Designing a minibinder against a CYTH domain-containing protein

Target, a CYTH domain-containing protein from Pseudomonadota: MTRTPKSSGATLESFAIQRIRVRRDGYDSGGTYWGAGADVFIATSHDGADEITVRARSLTKARTKISGELARAPGAKSAAPRDPLGGVSPRKSRYEVDWNDPAGGNPVHIRITHARDYLGMGQDHVEVESLKPTRAPLPITETGYKSHFLPALELVNAGGPVTFVTAWLDALARTPAWSKQQNARQQGDLFQWAEANKETGKRKSPMRAKLPAAKRTAAKPRRSRAASNTQG

Starting binder: MKRLKVKIEVNADVDDDEVDSLIEQFEKQSKKLSPRKVEEAAIKFGKYLIKQIRKNYPDIGDDDIDIILIFTLEDED

Co-folded model of the target and the binder:
């Protein structure tokens, strides 16, 4: 099966369409309405590789416009600037690090994504996500994912996005609230384990593998993508 | 001089304080933008919110995310 075509062979059926509604409240001094609030329709291919955005007043009109975009030569679809706000296109850097919770426990493997001027607002964007355990709570987020906008100078002064995020996590991890949450979760895990073993007795141990046998290499400094993630 | 104010409403079938925090941050920072840039940034932000909600709630249906961008043209000065 070939991948979804990017050009004249692609069909509307290969895309999921999401709407963002737009309202405009007000008129200019000449009595002209600032537009009817044409909605935004975002067509995304199922693998996420292709995206088409159109403005339309109905789904029907949006489908027509999207079909027209799909019928064009491949170069036309990719020719639009990615920075309609006139700034430099955002550059993303990704880092993966193990965070050692000062309150104790196993290290949490996190991903940090840094984008300069992500929305064209003069602010950098930092995303933090727990990967192992998947979506584990962190001192900055109960859901294991945090998005944050901040001035670029603040990241520079901190020594980069990894250093900034690590300091942020460490600072909030030292609060009594975090220590209390961690103790409660550890007690809850013991109760869940005890209940599972009490109820079934026949289930294989939920512990499939030991933690990685390698000793922690804390002597080696952490690396960021921006500083060269390939430096091992 | 005219200023374009934006308010963002998200009616998704999830209770997510981080989405609310992102909206507050965006609305605060958007006050620094020219009117034309506010609209473009808000659309970009709306796309971003959809992606973040689906990343956090992968089983959410397409029709269960309802984002409204409300632009008000105000006279300043």
């Amino acid at each position: 099966m070939t991948r979804t075509p990017k050009s004249s062979g692609a069909t509307l059926e290969s895309f999921a369409i999401q709407r963002i509604r737009v309202r405009r409240d007000g008129y200019d001094s000449g009595g002209t309405y600032w537009g009817a609030g044409a909605d935004v329709f975002i067509a995304t291919s199922h693998d996420g590789a292709d995206e088409i955005t159109v403005r339309a007043r109905s789904l029907t009109k949006a489908r027509t416009k999207i079909s027209g975009e799909l019928a064009r030569a491949p170069g036309a679809k990719s020719a639009a600037p990615r920075d309609p706000l006139g700034g430099v296109s955002p550059r993303k850097s990704r880092y993966e690090v193990d965070w050692n919770d000062p309150a104790g426990g196993n290290p949490v493997h996190i991903r940090i994504t840094h984008a300069r001027d992500y929305l064209g607002m003069g602010q950098d964007h930092v995303e933090v996500e727990s990967l192992k355990p998947t979506r584990a709570p962190l001192p900055i987020t109960e859901t294991g994912y945090k998005s944050h906008f901040l001035p670029a100078l603040e990241l520079v002064n901190a020594g980069g996005p990894v250093t900034f995020v690590t300091a942020w996590l460490d600072a909030l991890a030292r609060t009594p609230a975090w220590s209390k949450q961690q103790n409660a979760r550890q007690q809850g895990d013991l109760f869940q384990w005890a209940e599972a073993n009490k109820e079934t007795g026949k289930r294989k141990s939920p512990m499939r593998a030991k933690l990685p046998a390698a000793k922690r290499t804390a002597a080696k400094p952490r690396r960021s993508r921006a500083a060269s993630n390939t430096q091992g | 001089m005219k200023r374009l104010k934006v308010k963002i409403e998200v009616n998704a079938d999830v209770d997510d304080d981080e989405v609310d925090s992102l909206i507050e941050q965006f609305e605060k920072q958007s006050k620094k933008l020219s009117p034309r840039k506010v609209e473009e940034a808000a659309i970009k932000f709306g796309k971003y919110l959809i992606k973040q909600i689906r990343k956090n709630y992968p089983d959410i249906g397409d029709d269960d995310i309802d984002i409204i961008l409300i632009f008000t043209l105000e006279d300043e000065d």

All structures and binding effects here are model predictions, and experiments might show something different.

Problem. Following L22Q+Q25F+K44R, how does the binder compare with the starting design?

Solution. It is predicted to bind better, and becomes the parent. In the binder's first helix, Leu22 lies against target Phe149, whereas Gln22 hydrogen-bonds to the backbone of target Ser147. Phe25 keeps the old glutamine's contact with Phe149 and adds target Gln123. In the second helix, Lys44 rests on target Leu119, whereas Arg44 rests on target Tyr118 and hydrogen-bonds to its backbone. The pose shifts, and binder Glu18 loses its hydrogen bond to target Thr141. The new backbone bonds and aromatic packing plausibly outweigh that loss, though no single mutation can be credited.

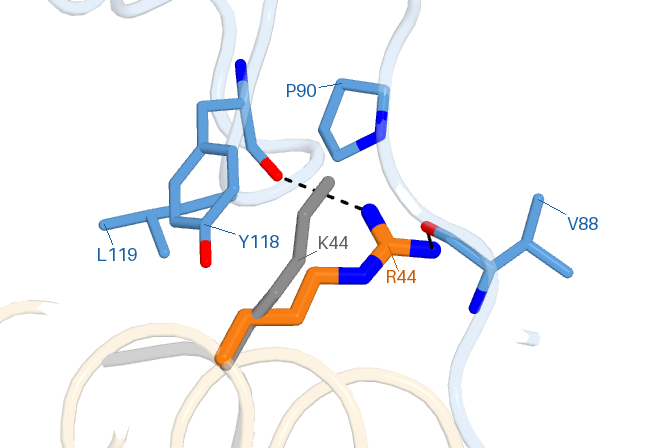
K44R near target Val88, Pro90, Tyr118 and Leu119, with the old binder laid onto the new pose, the old side chain gray, the new one orange and target residues blue. Dashes in these pictures mark polar contacts in a single prediction; a bond that most other predictions lack is treated as absent in the text.

Problem. Tell me whether I23R+P35V affects binding.

Solution. It seems to: predicted binding weakens greatly, so the parent stays. Ile23, in the first helix, only grazes the target, and Arg23 makes no lasting contact, nor does either residue at position 35 in the second helix. Yet the binder moves, and its Phe26 leaves target Leu119 and Met121. The effect may be indirect, through the placement of the helices.

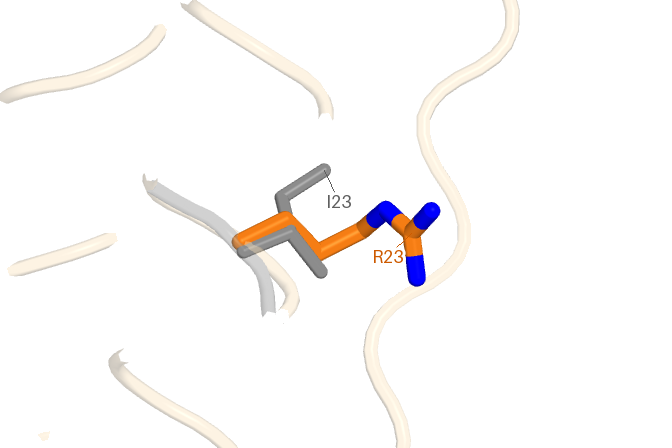
I23R, with the old binder laid onto the new pose and no target residue close enough to draw.

Problem. Give a verdict on E27P+L33K+K47R: tighter, looser or the same?

Solution. Much looser, by prediction, and the variant is dropped. Leu33, in a binder loop, covers target Met121, and Lys33 does not. In the second helix, Arg47 keeps the lysine's contact with target Ile42 and salt bridge to Glu51, but loses its packing and hydrogen bond with target Thr53. Position 27 has no steady contact, but proline could distort the first helix, whose Phe26 and Gln29 also leave Met121.

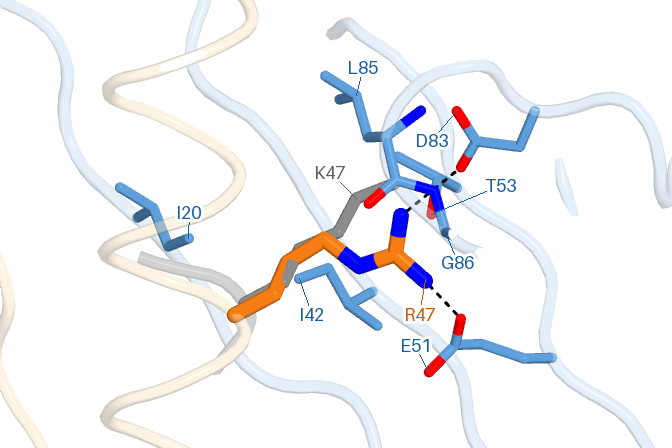
K47R near target Ile42, Glu51 and Thr53, with the old binder laid onto the new pose.

Problem. How does D17P+F45Q+G46N compare with the parent?

Solution. It is predicted to bind far worse, with no reliable pose, and is discarded. In the parent's second helix, Phe45 lies on target Leu119 and Gly46 skims target Ile20, while Asp17 in the first helix has no steady contact. Glutamine removes a hydrophobic ring, and asparagine may crowd a tight space, but these remain guesses without a dependable structure.

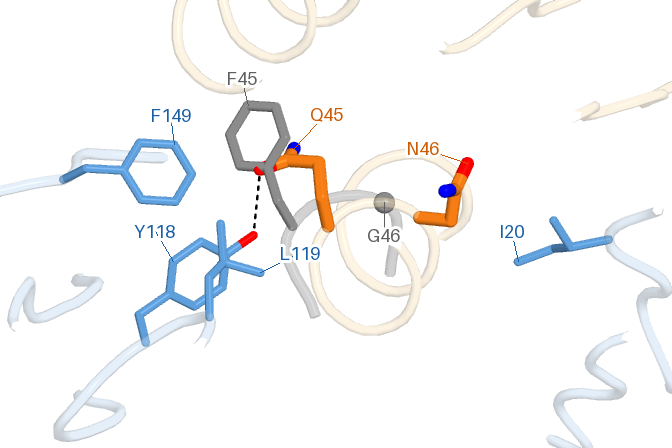
F45Q+G46N near target Ile20, Tyr118, Leu119 and Phe149.

Problem. Does K7M+D16E affect binding?

Solution. Apparently so: modelled binding weakens, and the parent stands. Neither position 7, in the binder's first strand, nor position 16, in a loop, holds the target before or after. In the shifted pose, binder Phe25 leaves target Gln123 and Phe26 leaves target Leu119 and Met121. The contacts do not explain how these mutations cause that.

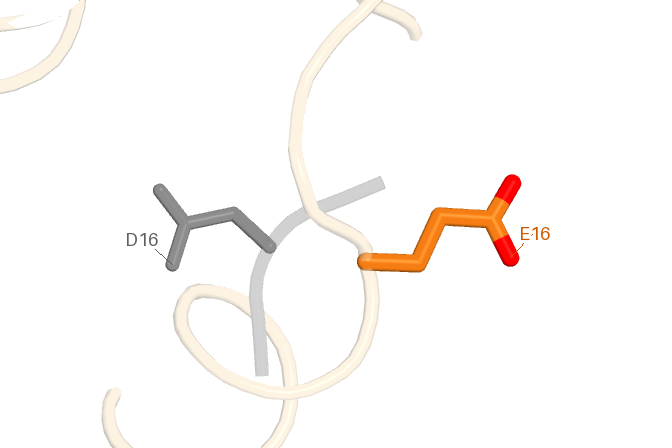
D16E, with the old binder laid onto the new pose and no target residue within drawing range.

Problem. Is I8K+K55N tighter, looser or the same?

Solution. Looser in the prediction, so it is not kept. In the second helix, Asn55 retains the lysine's backbone hydrogen bond to target Arg135 and its packing on Tyr145. It escapes the like charge of target Arg111, but gives up a salt bridge to target Glu129, which may matter more. Position 8 makes no steady target contact, although a charge replacing isoleucine in the first strand could unsettle the fold.

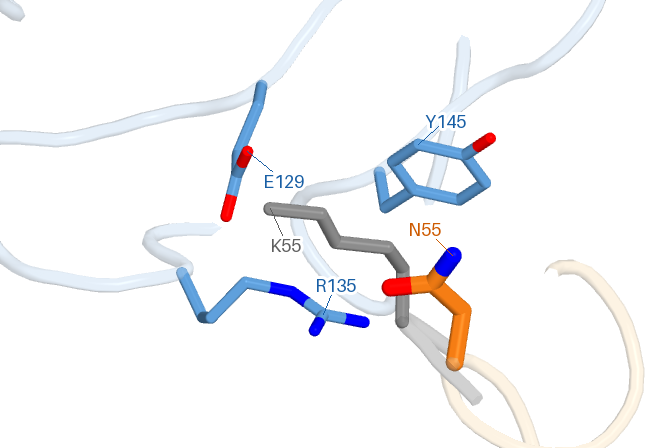
K55N near target Glu129, Arg135 and Tyr145.

Problem. Following F26L+F71G, how does the binder compare with the parent?

Solution. It is expected to bind far worse and has no trustworthy pose, so the parent remains. Phe26 in the first helix covers target Leu119 and Met121. Phe71 in the second strand lies on target Val22 and pairs its backbone with target Arg23 and Asp25. Glycine can still make backbone bonds, but it offers no side chain and favors strands poorly. Either lost ring could be responsible.

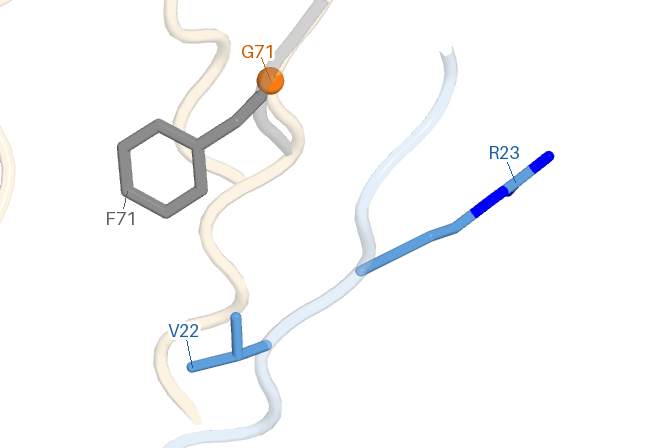
F71G near target Val22 and Arg23, with the variant laid onto the parent's pose.

Problem. Tell me whether Y48W+Y57F changes binding.

Solution. It appears to: computed binding weakens, and the variant is set aside. In the second helix, Trp48 keeps the tyrosine's contacts with target Tyr118 and His125 and adds Ser147. Loop position 57 only brushes the target with either ring. The pose shifts and gains contacts, including a salt bridge from binder Lys55 to target Glu127, so the contacts do not explain the decline. Tryptophan may simply be too bulky here.

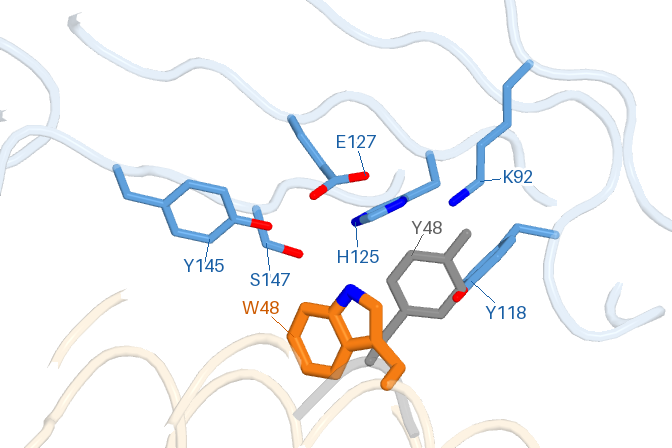
Y48W near target Tyr118, His125, Glu127 and Ser147.

Problem. Give a verdict on E9T+Y48V: tighter, looser or the same?

Solution. Tighter, by prediction, and both mutations pass into the new parent. Val48 retains target Tyr118 and His125 and, as the pose adjusts, also meets target Phe149. Together with the tryptophan result, this suggests that a compact hydrophobic side chain lets the helix seat better. Position 9 has no steady target contact, but threonine suits a strand and may contribute.

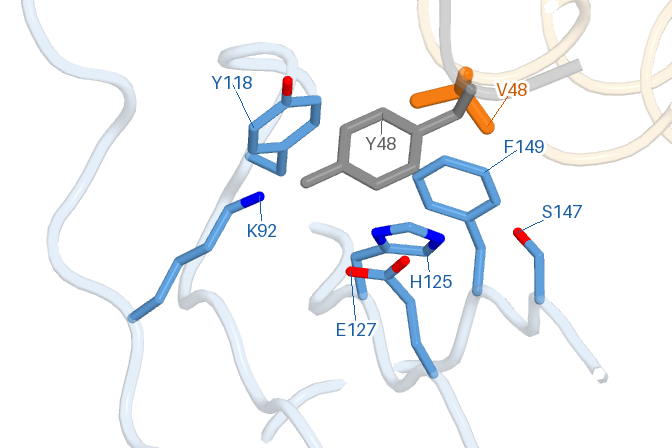
Y48V near target Tyr118, His125 and Phe149.

Problem. How does D15A+F26L compare with the parent?

Solution. It is predicted to bind far worse and is dropped. Loop position 15 has no steady contact either way. Leu26 fails to hold target Leu119 and Met121 as Phe26 does, and binder Gln29, Leu33 and Phe45 leave that patch too. Both variants carrying F26L fare badly, which suggests that leucine cannot replace the broad ring, though each has a second mutation.

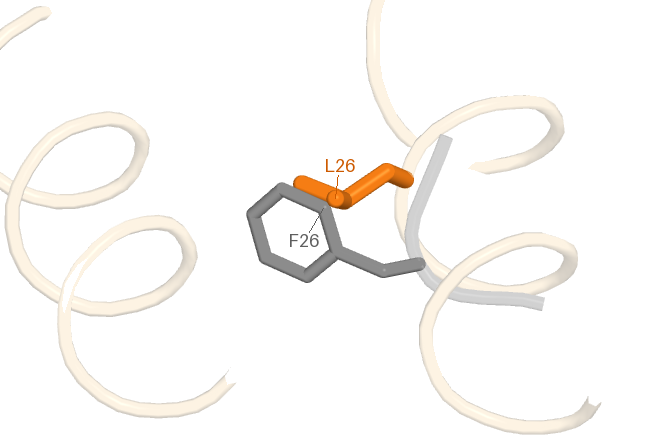
F26L, with the old binder laid onto the new pose and no target residue near enough to show.

Problem. Does I43L+I50P+L69F affect binding?

Solution. It seems to: predicted binding falls sharply, and the parent stays. Leu43 keeps the isoleucine's contact with target Val40, and Phe69 keeps the leucine's contact with target Ile20 and its strand pairing. Pro50 retains target Gln18 but loses Ile20. Proline lacks the amide hydrogen a helix needs and may bend the second helix, which fits binder Lys47 losing its hydrogen bond to target Thr53 and Val48 leaving target His125 and Phe149.

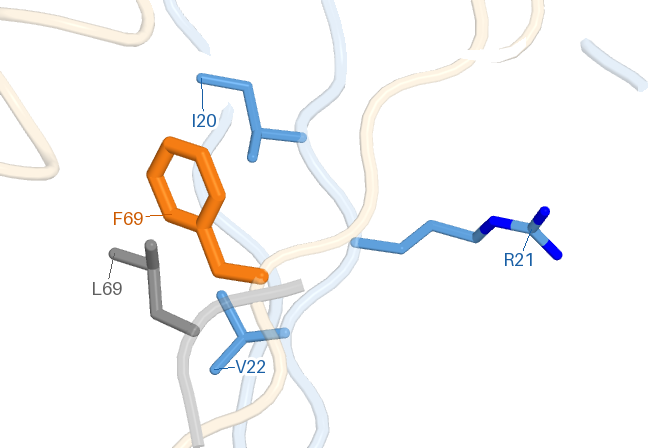
L69F near target Ile20, Arg21 and Val22.

Problem. Is N56L+T72R tighter, looser or the same?

Solution. Much looser in the model, so neither mutation is kept. Asn56, in the second helix, touches and hydrogen-bonds to target Thr143. Leucine has no polar side chain and loses the contact. In the second strand, Arg72 forms a salt bridge with target Asp25, which Thr72 only grazes. That gain appears not to compensate, as the binder shifts and its Phe26 leaves target Leu119 and Met121.

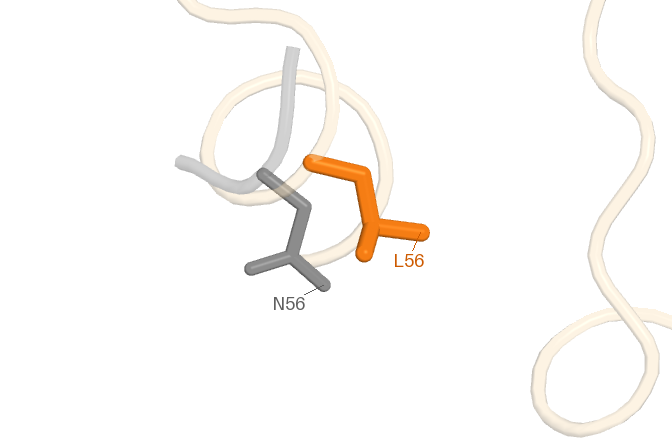
N56L, with the old binder laid onto the new pose and no target residue close enough to draw.

Problem. Following S21V+P58Q, how does the binder compare with the parent?

Solution. It is predicted to bind far worse, with no dependable pose, and is discarded. Neither Ser21 in the first helix nor Pro58 in a loop holds the target in the parent, so contacts give no explanation. Valine is a poor helix former, and the proline may shape its loop.

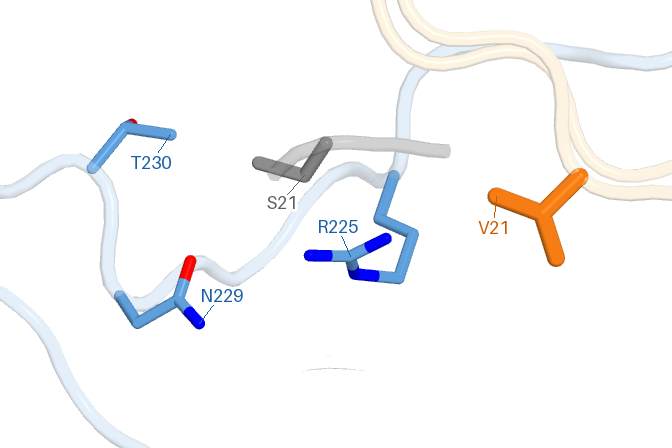
S21V near target Arg225, Asn229 and Thr230, with the variant laid onto the parent's pose.

Problem. Tell me whether D13G+Y57N affects binding.

Solution. It seems to: predicted binding improves, and this variant becomes the parent. Both positions lie in binder loops, and neither has a steady contact beforehand. Gly13 just brushes target Lys220 and Arg222, while Asn57 stays free. In the shifted pose, binder Arg44 gains a salt bridge to target Asp83. Glycine and asparagine both suit turns and may let the binder settle, but their effects cannot be separated.

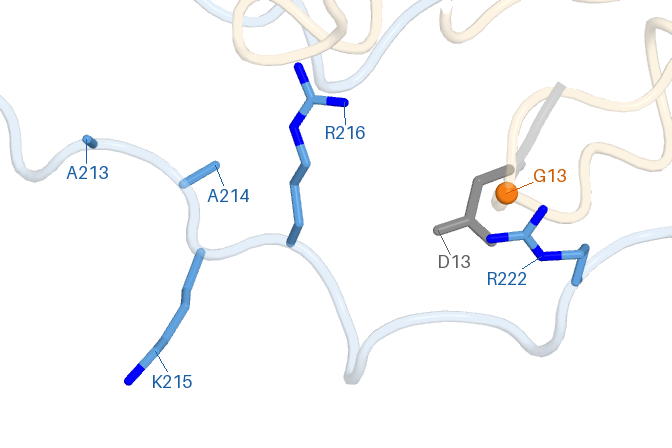
D13G near target Lys215, Arg216 and Arg222.

Problem. Give a verdict on F26D+E40D: tighter, looser or the same?

Solution. Far looser, by prediction, and the parent stands. Asp26 loses the ring's contacts with target Leu119 and Met121, as one might expect of a charge facing hydrophobic side chains. In the second helix, Glu40 rests on target Leu85, and the shorter Asp40 does not. The binder moves, also breaking the salt bridge from its Glu39 to target Arg24.

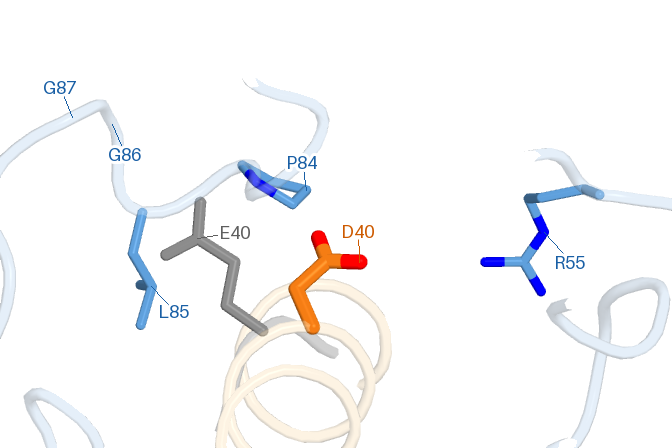
E40D near target Arg55, Pro84 and Leu85.

Problem. How does D62P+E74V compare with the parent?

Solution. It is predicted to bind comparably, so the parent is retained. Asp62, in a loop, skims target Ala16, Ile17 and Gln18, whereas Pro62 rests on Gln18 and makes a backbone hydrogen bond to it. Position 74, in the second strand, has no steady contact either way. This loop apparently tolerates proline, but the added contact brings no clear benefit.

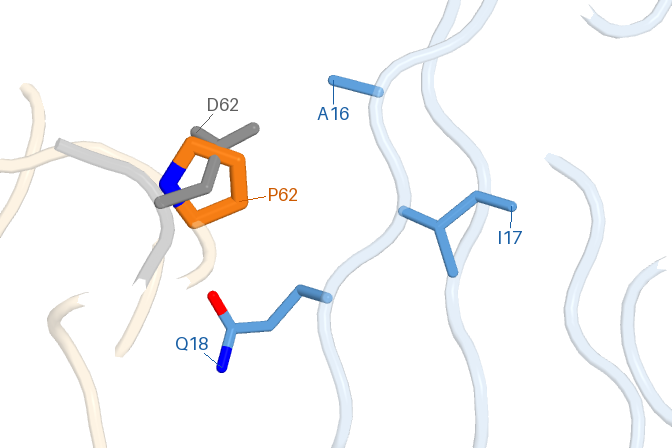
D62P near target Ala16, Ile17 and Gln18.

Problem. Does D15E+I70T affect binding?

Solution. It doesn't appear to in the prediction, and the parent stays. Loop position 15 keeps its charge and remains free. In the second strand, Ile70 grazes target Arg23 and Asp25, while Thr70 lies against Arg23. Both side chains are beta-branched and suit a strand, which may explain the tolerance.

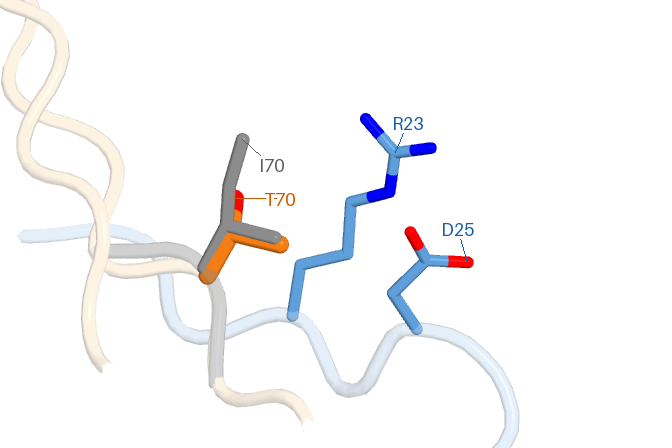
I70T near target Arg23 and Asp25.

Problem. Is L4M+D15E tighter, looser or the same?

Solution. About the same in the model, so it is not adopted. In the first strand, Met4 lies on target Trp34 just as Leu4 does, a swap between similar hydrophobic side chains. Glu15 touches target Arg223, which Asp15 does not, without evident benefit.

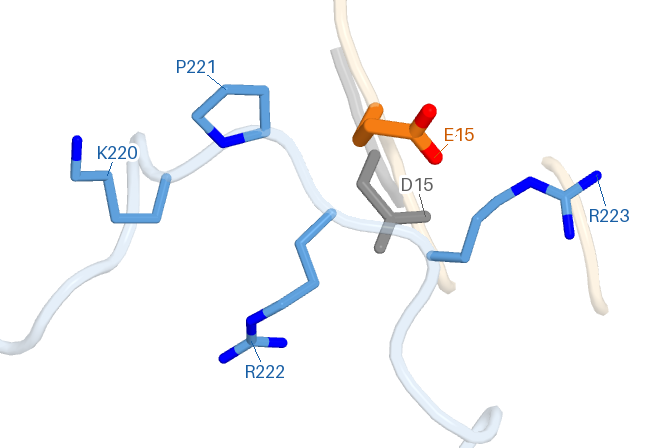
D15E near target Lys220, Pro221, Arg222 and Arg223.

The best design carries E9T+D13G+L22Q+Q25F+K44R+Y48V+Y57N. It is predicted to bind far better than the start, with a confidently modelled interface.

Final binder: MKRLKVKITVNAGVDDDEVDSQIEFFEKQSKKLSPRKVEEAAIRFGKVLIKQIRKNNPDIGDDDIDIILIFTLEDED

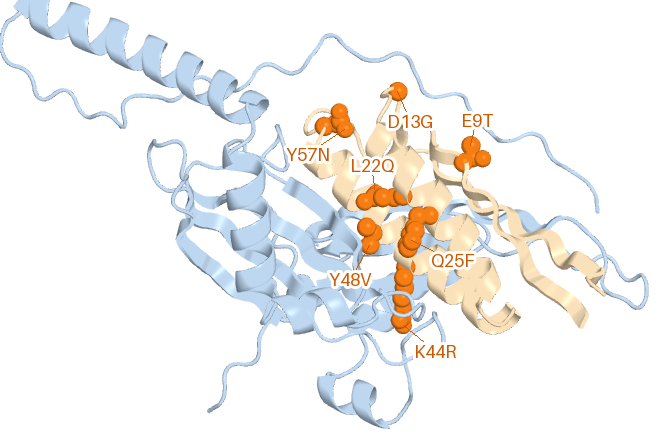
The final complex, with the target pale blue, the binder pale orange and side chains that differ from the start as orange spheres.

What, then, does this target want? The predictions favor a binder strand that pairs its backbone with target Arg21, Arg23 and Asp25, with hydrophobic binder residues at 67, 69 and 71 covering target Ile20 and Val22. They also favor keeping the target's Leu119 and Met121 patch covered by binder Phe26, Leu33 and Phe45, since many weaker variants let it go. Nearby, they favor an aromatic ring at binder position 25 and a compact hydrophobic side chain at 48, against target Tyr118, His125 and Phe149.

Around this packing, the favored design matches charges: binder Glu39 with target Arg24 and Arg55, Arg44 with target Asp83, Lys47 with target Glu51, and Lys51 and Lys55 with target Glu127 and Glu129. Binder Gln22 and Asn56 supply hydrogen bonds to the target's Ser147 backbone and Thr143.

The predictions argue against proline within the helices, glycine in the pairing strand, leucine or aspartate at 26, tryptophan at 48, and removing the polar partners at 55 and 56. Every variant combines mutations, so these preferences are inferences, and even positions away from the target can change the modelled pose.